Shaping an antibody against the Aureimonas germination protease

A binder for this site on the germination protease from Aureimonas faces a mixed surface, where oily side chains lie among acidic groups and exposed backbone. Covering the oily parts is generally favorable, but any polar group buried along with them gives up water and needs a new partner.

The target sequence is: MSRYRIETGTVEGQDWVPGPFHDAINALNDHDAVQAVRETLSQSGFADGWGDHARVLDPERREIARVPLDRSFWEH

The starting antibody Fv is: VH: QVQLVQSGAEVKKPGASVKVSCKASGYTFTKDFINWMRQAPGQGLEWMGWIFTSTYAQTYADKFQGRVTFTLDTSISTAYMELSRLRSDDTAVYYCARMVLRPRILQDYWGQGTLVTVSS VL: DVVMTQSPLSLPVTLGQPASISCRSSQSLLHSNGNTPLHWYLQKPGQSPQLLIYLASKRASGVPDRFSGSGSGTDFTLKISRVEAEDVGVYYCMQTWQFRRTFGQGTKLEIK

Modelled complex:
Amino acid sequence: MSRYRIETGTVEGQDWVPGPFHDAINALNDHDAVQAVRETLSQSGFADGWGDHARVLDPERREIARVPLDRSFWEH
Amino acid sequence: QVQLVQSGAEVKKPGASVKVSCKASGYTFTKDFINWMRQAPGQGLEWMGWIFTSTYAQTYADKFQGRVTFTLDTSISTAYMELSRLRSDDTAVYYCARMVLRPRILQDYWGQGTLVTVSS
Amino acid sequence: DVVMTQSPLSLPVTLGQPASISCRSSQSLLHSNGNTPLHWYLQKPGQSPQLLIYLASKRASGVPDRFSGSGSGTDFTLKISRVEAEDVGVYYCMQTWQFRRTFGQGTKLEIK
């Protein structure tokens, strides 16, 4: 299992503006981590003030996924 | 209809491991979270961690890091919690629970609890 | 981690009287649409915990309207307008703001 990091933020052009949310999970691989993050965020019920995206970072802190936090995401 | 049924009480010696099962019925087991809690005699609820039932992705409270592991057998809709290197202060009732917030309603179902006693 | 702190830890109440339980988080749980990931549970003697209030103020299915939740940010309150004998037990607040969950210490409600 590897430790993956999650953070929220706002995309401004090519830049990532960090938001206040940070957490971590353990997963077997990148795909499994991203799937669990998407499901956990969809159940969290908070969107505004945390930014317009979430991103998942691998153990080397590389961004492996970016999830838009729009109305479509929150209504699933 | 939704039901979580846990394995029976266990008595263990210090240094051993325990594995508690949690069998789900009445809903689709995958794409969900099983949370694990414990409650020592006369004490409050303590969250231990959760497992995502599709992928084994899991997280733990810091105090259990390195001692607890969650596993699944999706063919029988069952989650497991294993706690190792037991000591007497691990004596508690252990609960599994399905806690789902979708999309503005928290759905919350708890198992009946499993007493684990750790004594010499 | 977000730490949840309850007060009082013991709450003796006369039947028919109101009761109030406080929960404070170590950081703000409020977000802009008013959904606050703070929940209240009751554990009756000899039972598993059961959900009472979710998202700070919404009653779970089957929960009587004498139970109400309020608060935002870091300060949250559970109120019982008229305590009944069936309300005896331990009340917990719990946060789901993080992926991790944390419970308050519990408030034991007893009839005096």

All structures and binding effects here are computational predictions, with no experimental measurements behind them. Residues are numbered sequentially along each chain, not by an antibody numbering scheme. Each variant is built on and compared with the current lead, the best design so far.

Would heavy-chain T55G with light-chain H31Y be a gain or a loss for binding? A predicted loss, so the starting design stays. Heavy-chain Thr55 rests against target Asp32 and Gln35, and glycine gives up most of that contact. Light-chain Tyr31 covers more of the target than histidine does, and its hydrogen bond goes to the backbone of target Ser44 instead of Gly45. The lost threonine packing may outweigh the added coverage, though the two effects cannot be separated.

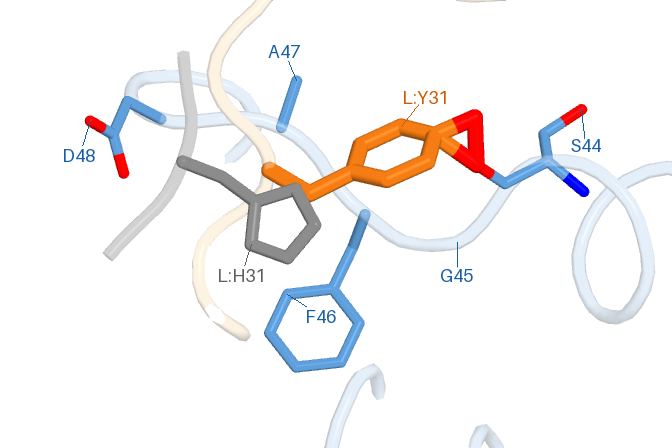
Light-chain H31Y, with the old binder laid onto the new pose, shows the old side chain in gray, the new one in orange and target Ser44 through Asp48 in blue. Each close-up shows one of several predicted models, with close polar atoms joined by dashes; the text follows the consensus of the predictions, so the two can differ.

Is light-chain W97S a gain or a loss, in your view? Seemingly a gain in the prediction, and it becomes the current lead. In CDR-L3, Trp97 lies against target Phe21 and Trp50, whereas serine only grazes the latter. Neighboring light-chain Gln98 now packs against both rings, and light-chain His31 bonds to the backbone of target Ser44, although light-chain Phe99 loses its contacts with target Asp23. Removing the bulky ring plausibly lets the loops settle more comfortably.

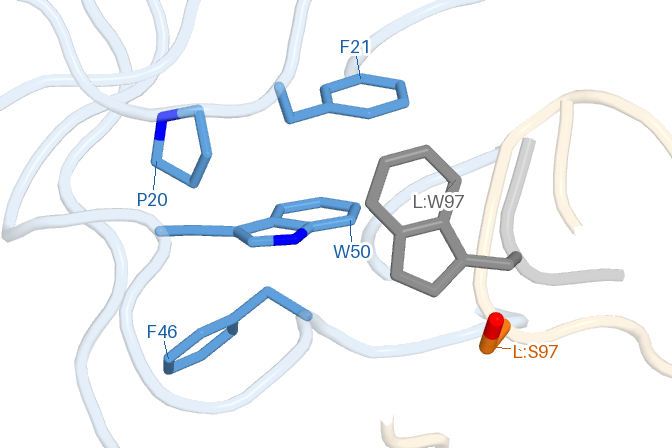
Light-chain W97S is shown with target Pro20, Phe21, Phe46 and Trp50.

How would you rate light-chain T96E? Most likely harmful to predicted binding, and it is dropped. Thr96 in CDR-L3 hardly reaches target Ser44, while glutamate forms a hydrogen bond with it. That bond may be too little to repay the cost of drawing a charged group out of water.

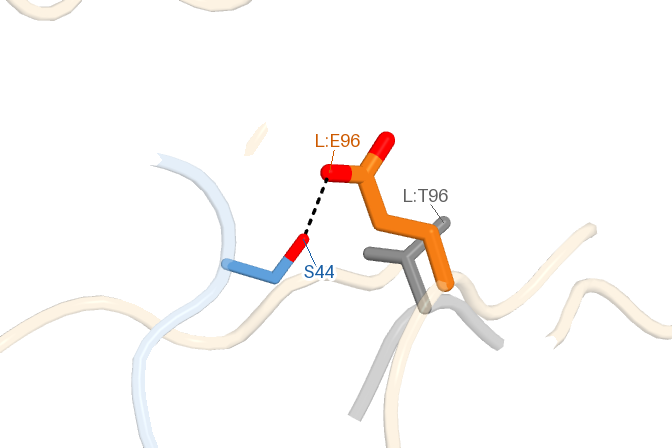
Light-chain T96E is shown with target Ser44.

Is heavy-chain F33H with light-chain Q98I a gain, a loss or neutral? A computed loss, so neither is kept. Phe33 in CDR-H1 spans target Glu39, Thr40 and Gln43 along a helix. Histidine hydrogen-bonds to that threonine but no longer packs against the other two. Light-chain Ile98 retains glutamine's contacts with target Phe21 and Trp50, making the reduced helix coverage the likelier cause.

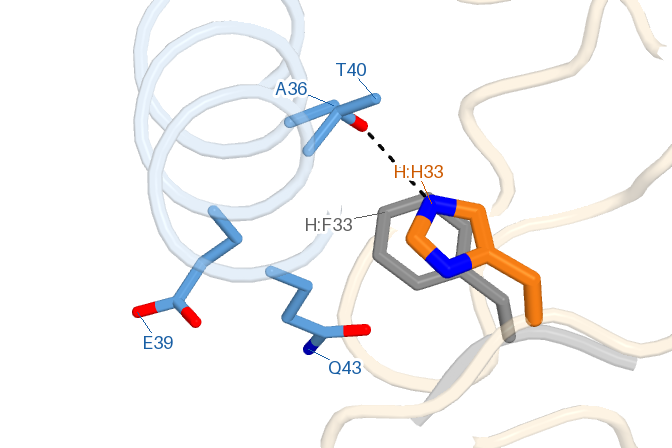
Heavy-chain F33H is shown with target Ala36, Glu39, Thr40 and Gln43.

What happens to binding with light-chain L30I and S32N? It is predicted to stay roughly unchanged, and the current lead stands. In CDR-L1, either side chain at position 30 only skims target Ala47 and Asp48. Light-chain residue 32 keeps its packing and backbone-to-backbone hydrogen bond with target Phe46, a bond that needs no particular side chain.

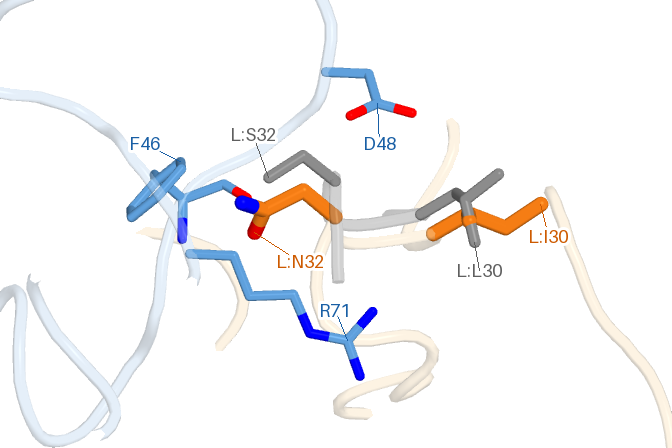
Light-chain S32N and L30I are shown with target Phe46, Asp48 and Arg71.

Would heavy-chain F52M with Q58Y be a gain or a loss? Neither one, by prediction, and the pair is set aside. In CDR-H2, Met52 keeps phenylalanine's contacts with target Ala36 and Glu39 but loses Gln35. Heavy-chain Tyr58 preserves the backbone bond to target Asn26 and adds packing there. Small gains and losses, here and elsewhere, appear to cancel.

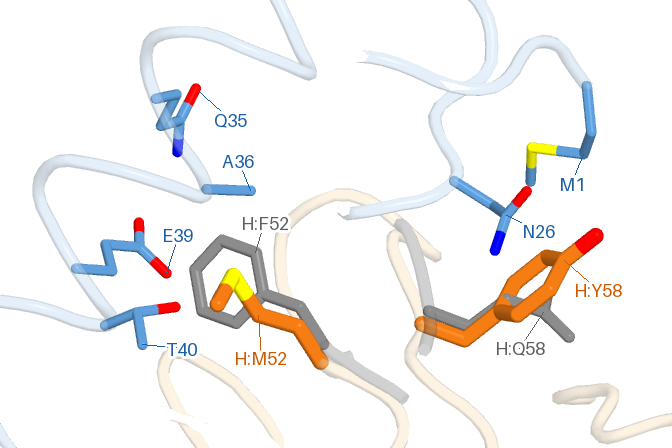
Heavy-chain Q58Y and F52M are shown with target Met1, Asn26, Gln35, Ala36 and Glu39.

Would you call heavy-chain F52R with light-chain H31Y a gain or a loss? Seemingly a large loss in predicted binding, and both are discarded. Heavy-chain Arg52 gains a salt bridge to target Glu39 and a hydrogen bond to target Gln43, but heavy-chain Phe33 loses its packing along that same helix. Light-chain Tyr31 also lacks histidine's bonds to the backbone of target Ser44 and Phe46. Either disruption could outweigh the new charge pair.

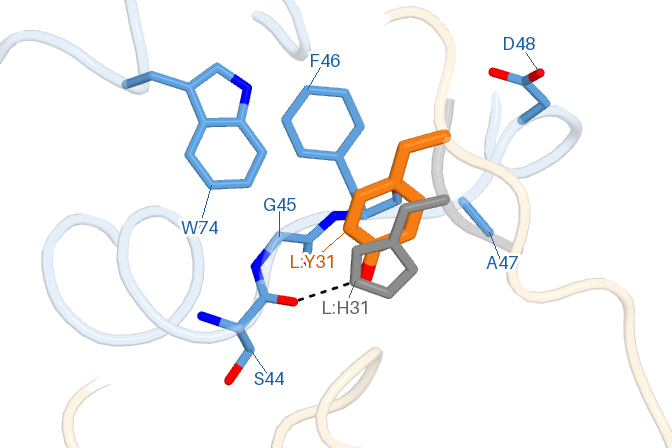
Light-chain H31Y is shown with target Ser44 through Asp48 and Trp74.

How does heavy-chain T59E with V100L rate? Most likely very harmful to predicted binding, so the current lead stays. Heavy-chain Thr59 bonds to the backbone of target Ala24 and rests on Ile25, while heavy-chain Val100 just brushes target Gln43. The variant cannot be placed reliably on the target, so its contacts are unknown. A glutamate near target Asp23 might be repelled, but that is conjecture.

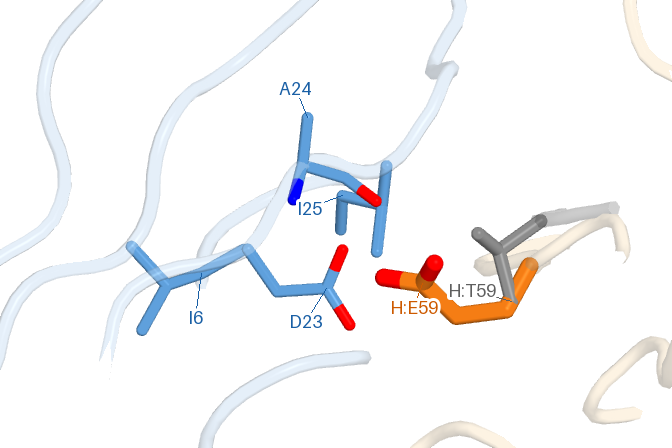
Heavy-chain T59E, with the variant laid onto the earlier design's pose, is shown with target Ile6, Asp23, Ala24 and Ile25.

Which label fits heavy-chain F33Y with light-chain L30P: gain, loss or neutral? Loss, as modelled, and neither carries forward. Heavy-chain Tyr33 hydrogen-bonds to target Thr40 but, like histidine, gives up packing against target Glu39 and Gln43. Light-chain Pro30 remains peripheral, yet its neighbor His31 loses contacts with target Ser44, Gly45 and Phe46, perhaps because proline constrains the loop. Both changes may contribute.

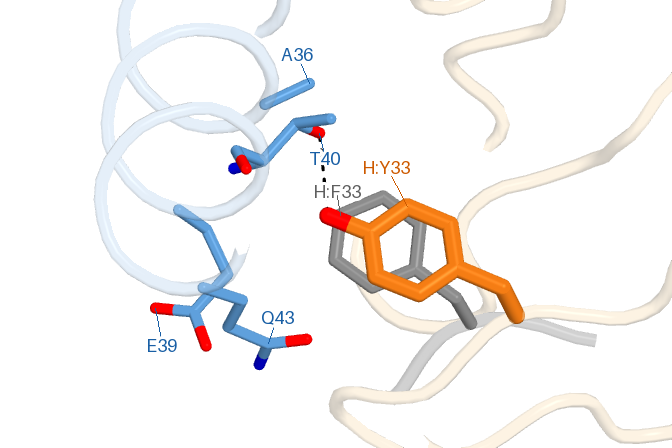
Heavy-chain F33Y is shown with target Ala36, Glu39, Thr40 and Gln43.

What happens if we go with heavy-chain S54Q and light-chain F99V? Predicted binding gets much weaker, and the pair is dropped. Light-chain Phe99 nestles among target Ile6, Phe21, Val37, Thr40 and Leu41, a largely hydrophobic pocket that valine scarcely reaches. Heavy-chain residue 54 only grazes target Gln35 in either form, so the emptied pocket is the probable cause.

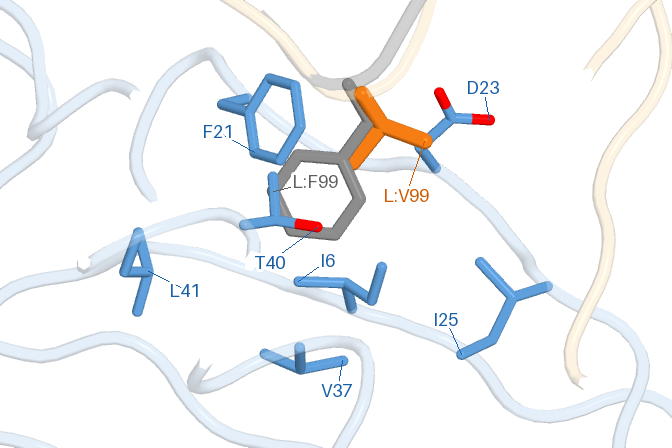
Light-chain F99V is shown with target Ile6, Phe21, Asp23, Ile25, Val37, Thr40 and Leu41.

Would heavy-chain Y56F with A57S be a gain or a loss? A predicted loss, leaving the current lead in place. Both rings at heavy-chain position 56 make only glancing contact with target Met1, Asn26 and Leu28. Heavy-chain Ser57 adds a hydrogen bond to the backbone of target Asp32, which alanine merely brushes. These contacts do not explain the decline.

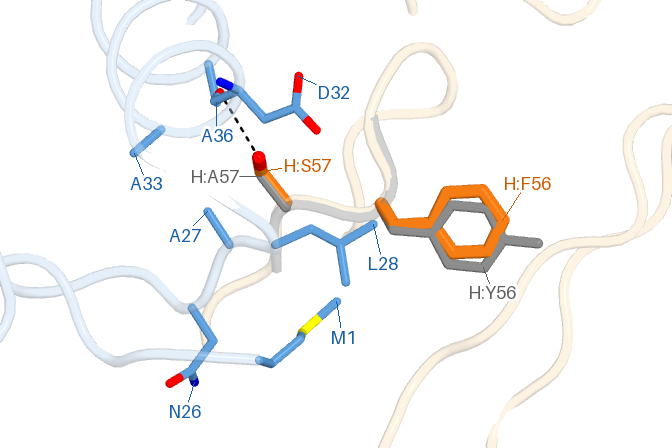
Heavy-chain A57S and Y56F are shown with target Met1, Asn26, Leu28, Asp32 and Ala36.

In your view, is heavy-chain T55N with light-chain S32N a gain or a loss? Seemingly a gain, as computed, and both enter the current lead. Where threonine only packs, heavy-chain Asn55 hydrogen-bonds to target Gln35 and the backbone of target Asp32. Light-chain Asn32 keeps its hold on target Phe46 and now bonds to the backbone of target Asp48. Amides can both donate and accept hydrogen bonds, which suits these polar edges. The earlier neutral variant containing S32N hints that T55N matters, but it lacks the Asp48 bond, so the credit remains unresolved.

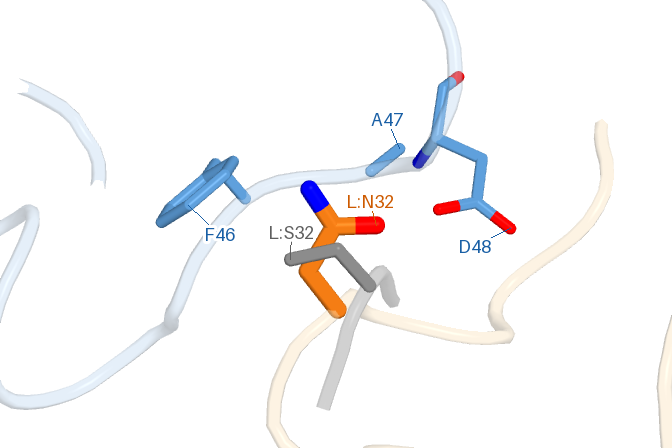
Light-chain S32N is shown with target Phe46, Ala47 and Asp48.

How would you rate heavy-chain V100Y with light-chain N32R? Most likely beneficial to predicted binding, and this variant becomes the current lead. Tyr100 in CDR-H3 packs against target Gln43, which valine hardly reaches. Light-chain Arg32 retains asparagine's contacts and adds a salt bridge to target Asp48, packing against target Trp74, and bonds to the backbone of target Ala47, Gly51 and Leu69. Its length and positive charge seem well matched to these oxygen-rich loops, though neither change is tested alone.

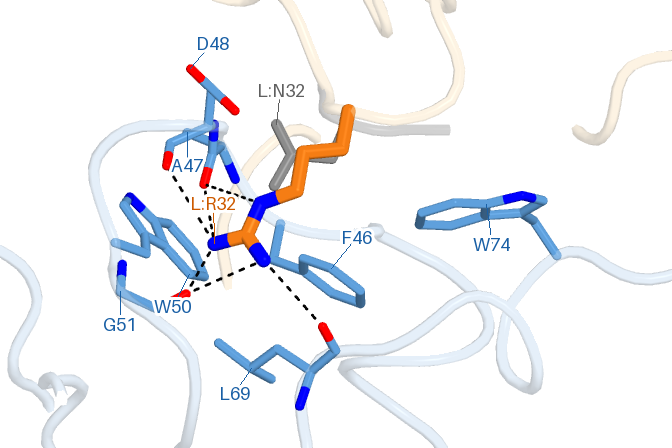
Light-chain N32R is shown with target Phe46, Ala47, Asp48, Gly51, Leu69 and Trp74.

Is heavy-chain S54A a gain, a loss or neutral? Neutral in the prediction, so serine stays. Both side chains only skim target Gln35, suggesting that the hydroxyl contributes little.

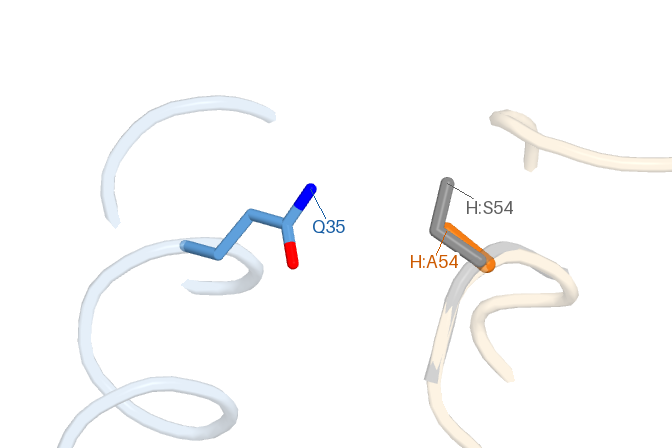
Heavy-chain S54A is shown with target Gln35.

What happens to binding with heavy-chain T59V? It is expected to weaken, and threonine is retained. Valine has nearly the same shape and still rests on target Ile25, but it has no hydroxyl to bond with the backbone of target Ala24. Because this change comes alone, it suggests that the bond matters, although light-chain Arg32 also loses its packing against target Trp74.

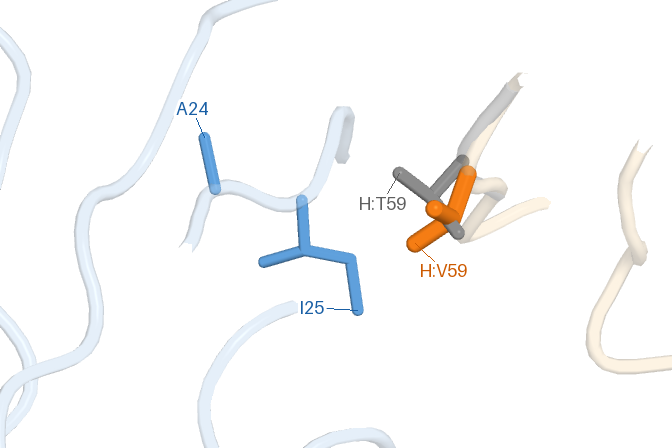
Heavy-chain T59V is shown with target Ala24 and Ile25.

The best design overall carries heavy-chain T55N and V100Y with light-chain S32R and W97S. It is predicted to bind far better than the start, and its interface is modelled with confidence.

Its sequence is: VH: QVQLVQSGAEVKKPGASVKVSCKASGYTFTKDFINWMRQAPGQGLEWMGWIFTSNYAQTYADKFQGRVTFTLDTSISTAYMELSRLRSDDTAVYYCARMYLRPRILQDYWGQGTLVTVSS VL: DVVMTQSPLSLPVTLGQPASISCRSSQSLLHRNGNTPLHWYLQKPGQSPQLLIYLASKRASGVPDRFSGSGSGTDFTLKISRVEAEDVGVYYCMQTSQFRRTFGQGTKLEIK

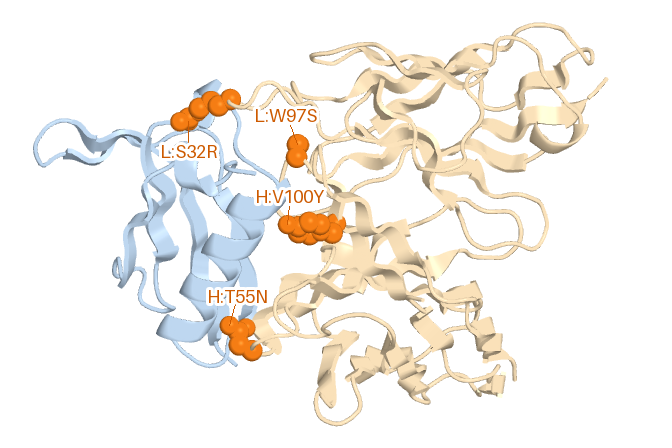
The whole final complex shows the target in pale blue, the binder in pale orange and the side chains that differ from the start as orange spheres.

For this target, the predictions favor aromatic packing surrounded by well-placed polar contacts. Light-chain Phe99 fills the hydrophobic pocket, while heavy-chain Phe33, Phe52 and Tyr100 cover the target helix from Gln35 to Gln43, with methionine apparently tolerated in place of Phe52. Around them, the favored residues bond to exposed target backbone: a small hydroxyl at heavy-chain 59, an amide at heavy-chain 55, histidine at light-chain 31 and arginine at light-chain 32, which also pairs with target Asp48. At light-chain 97, a small serine does better than tryptophan.

The predictions disfavor removing the hydroxyl at heavy-chain 59 or placing glutamate at light-chain 96. With less certainty, because the changes come in pairs, they also disfavor shrinking light-chain Phe99, polar rings at heavy-chain 33, arginine at heavy-chain 52 and tyrosine at light-chain 31. A new hydrogen bond or salt bridge is most promising when it leaves the existing packing intact.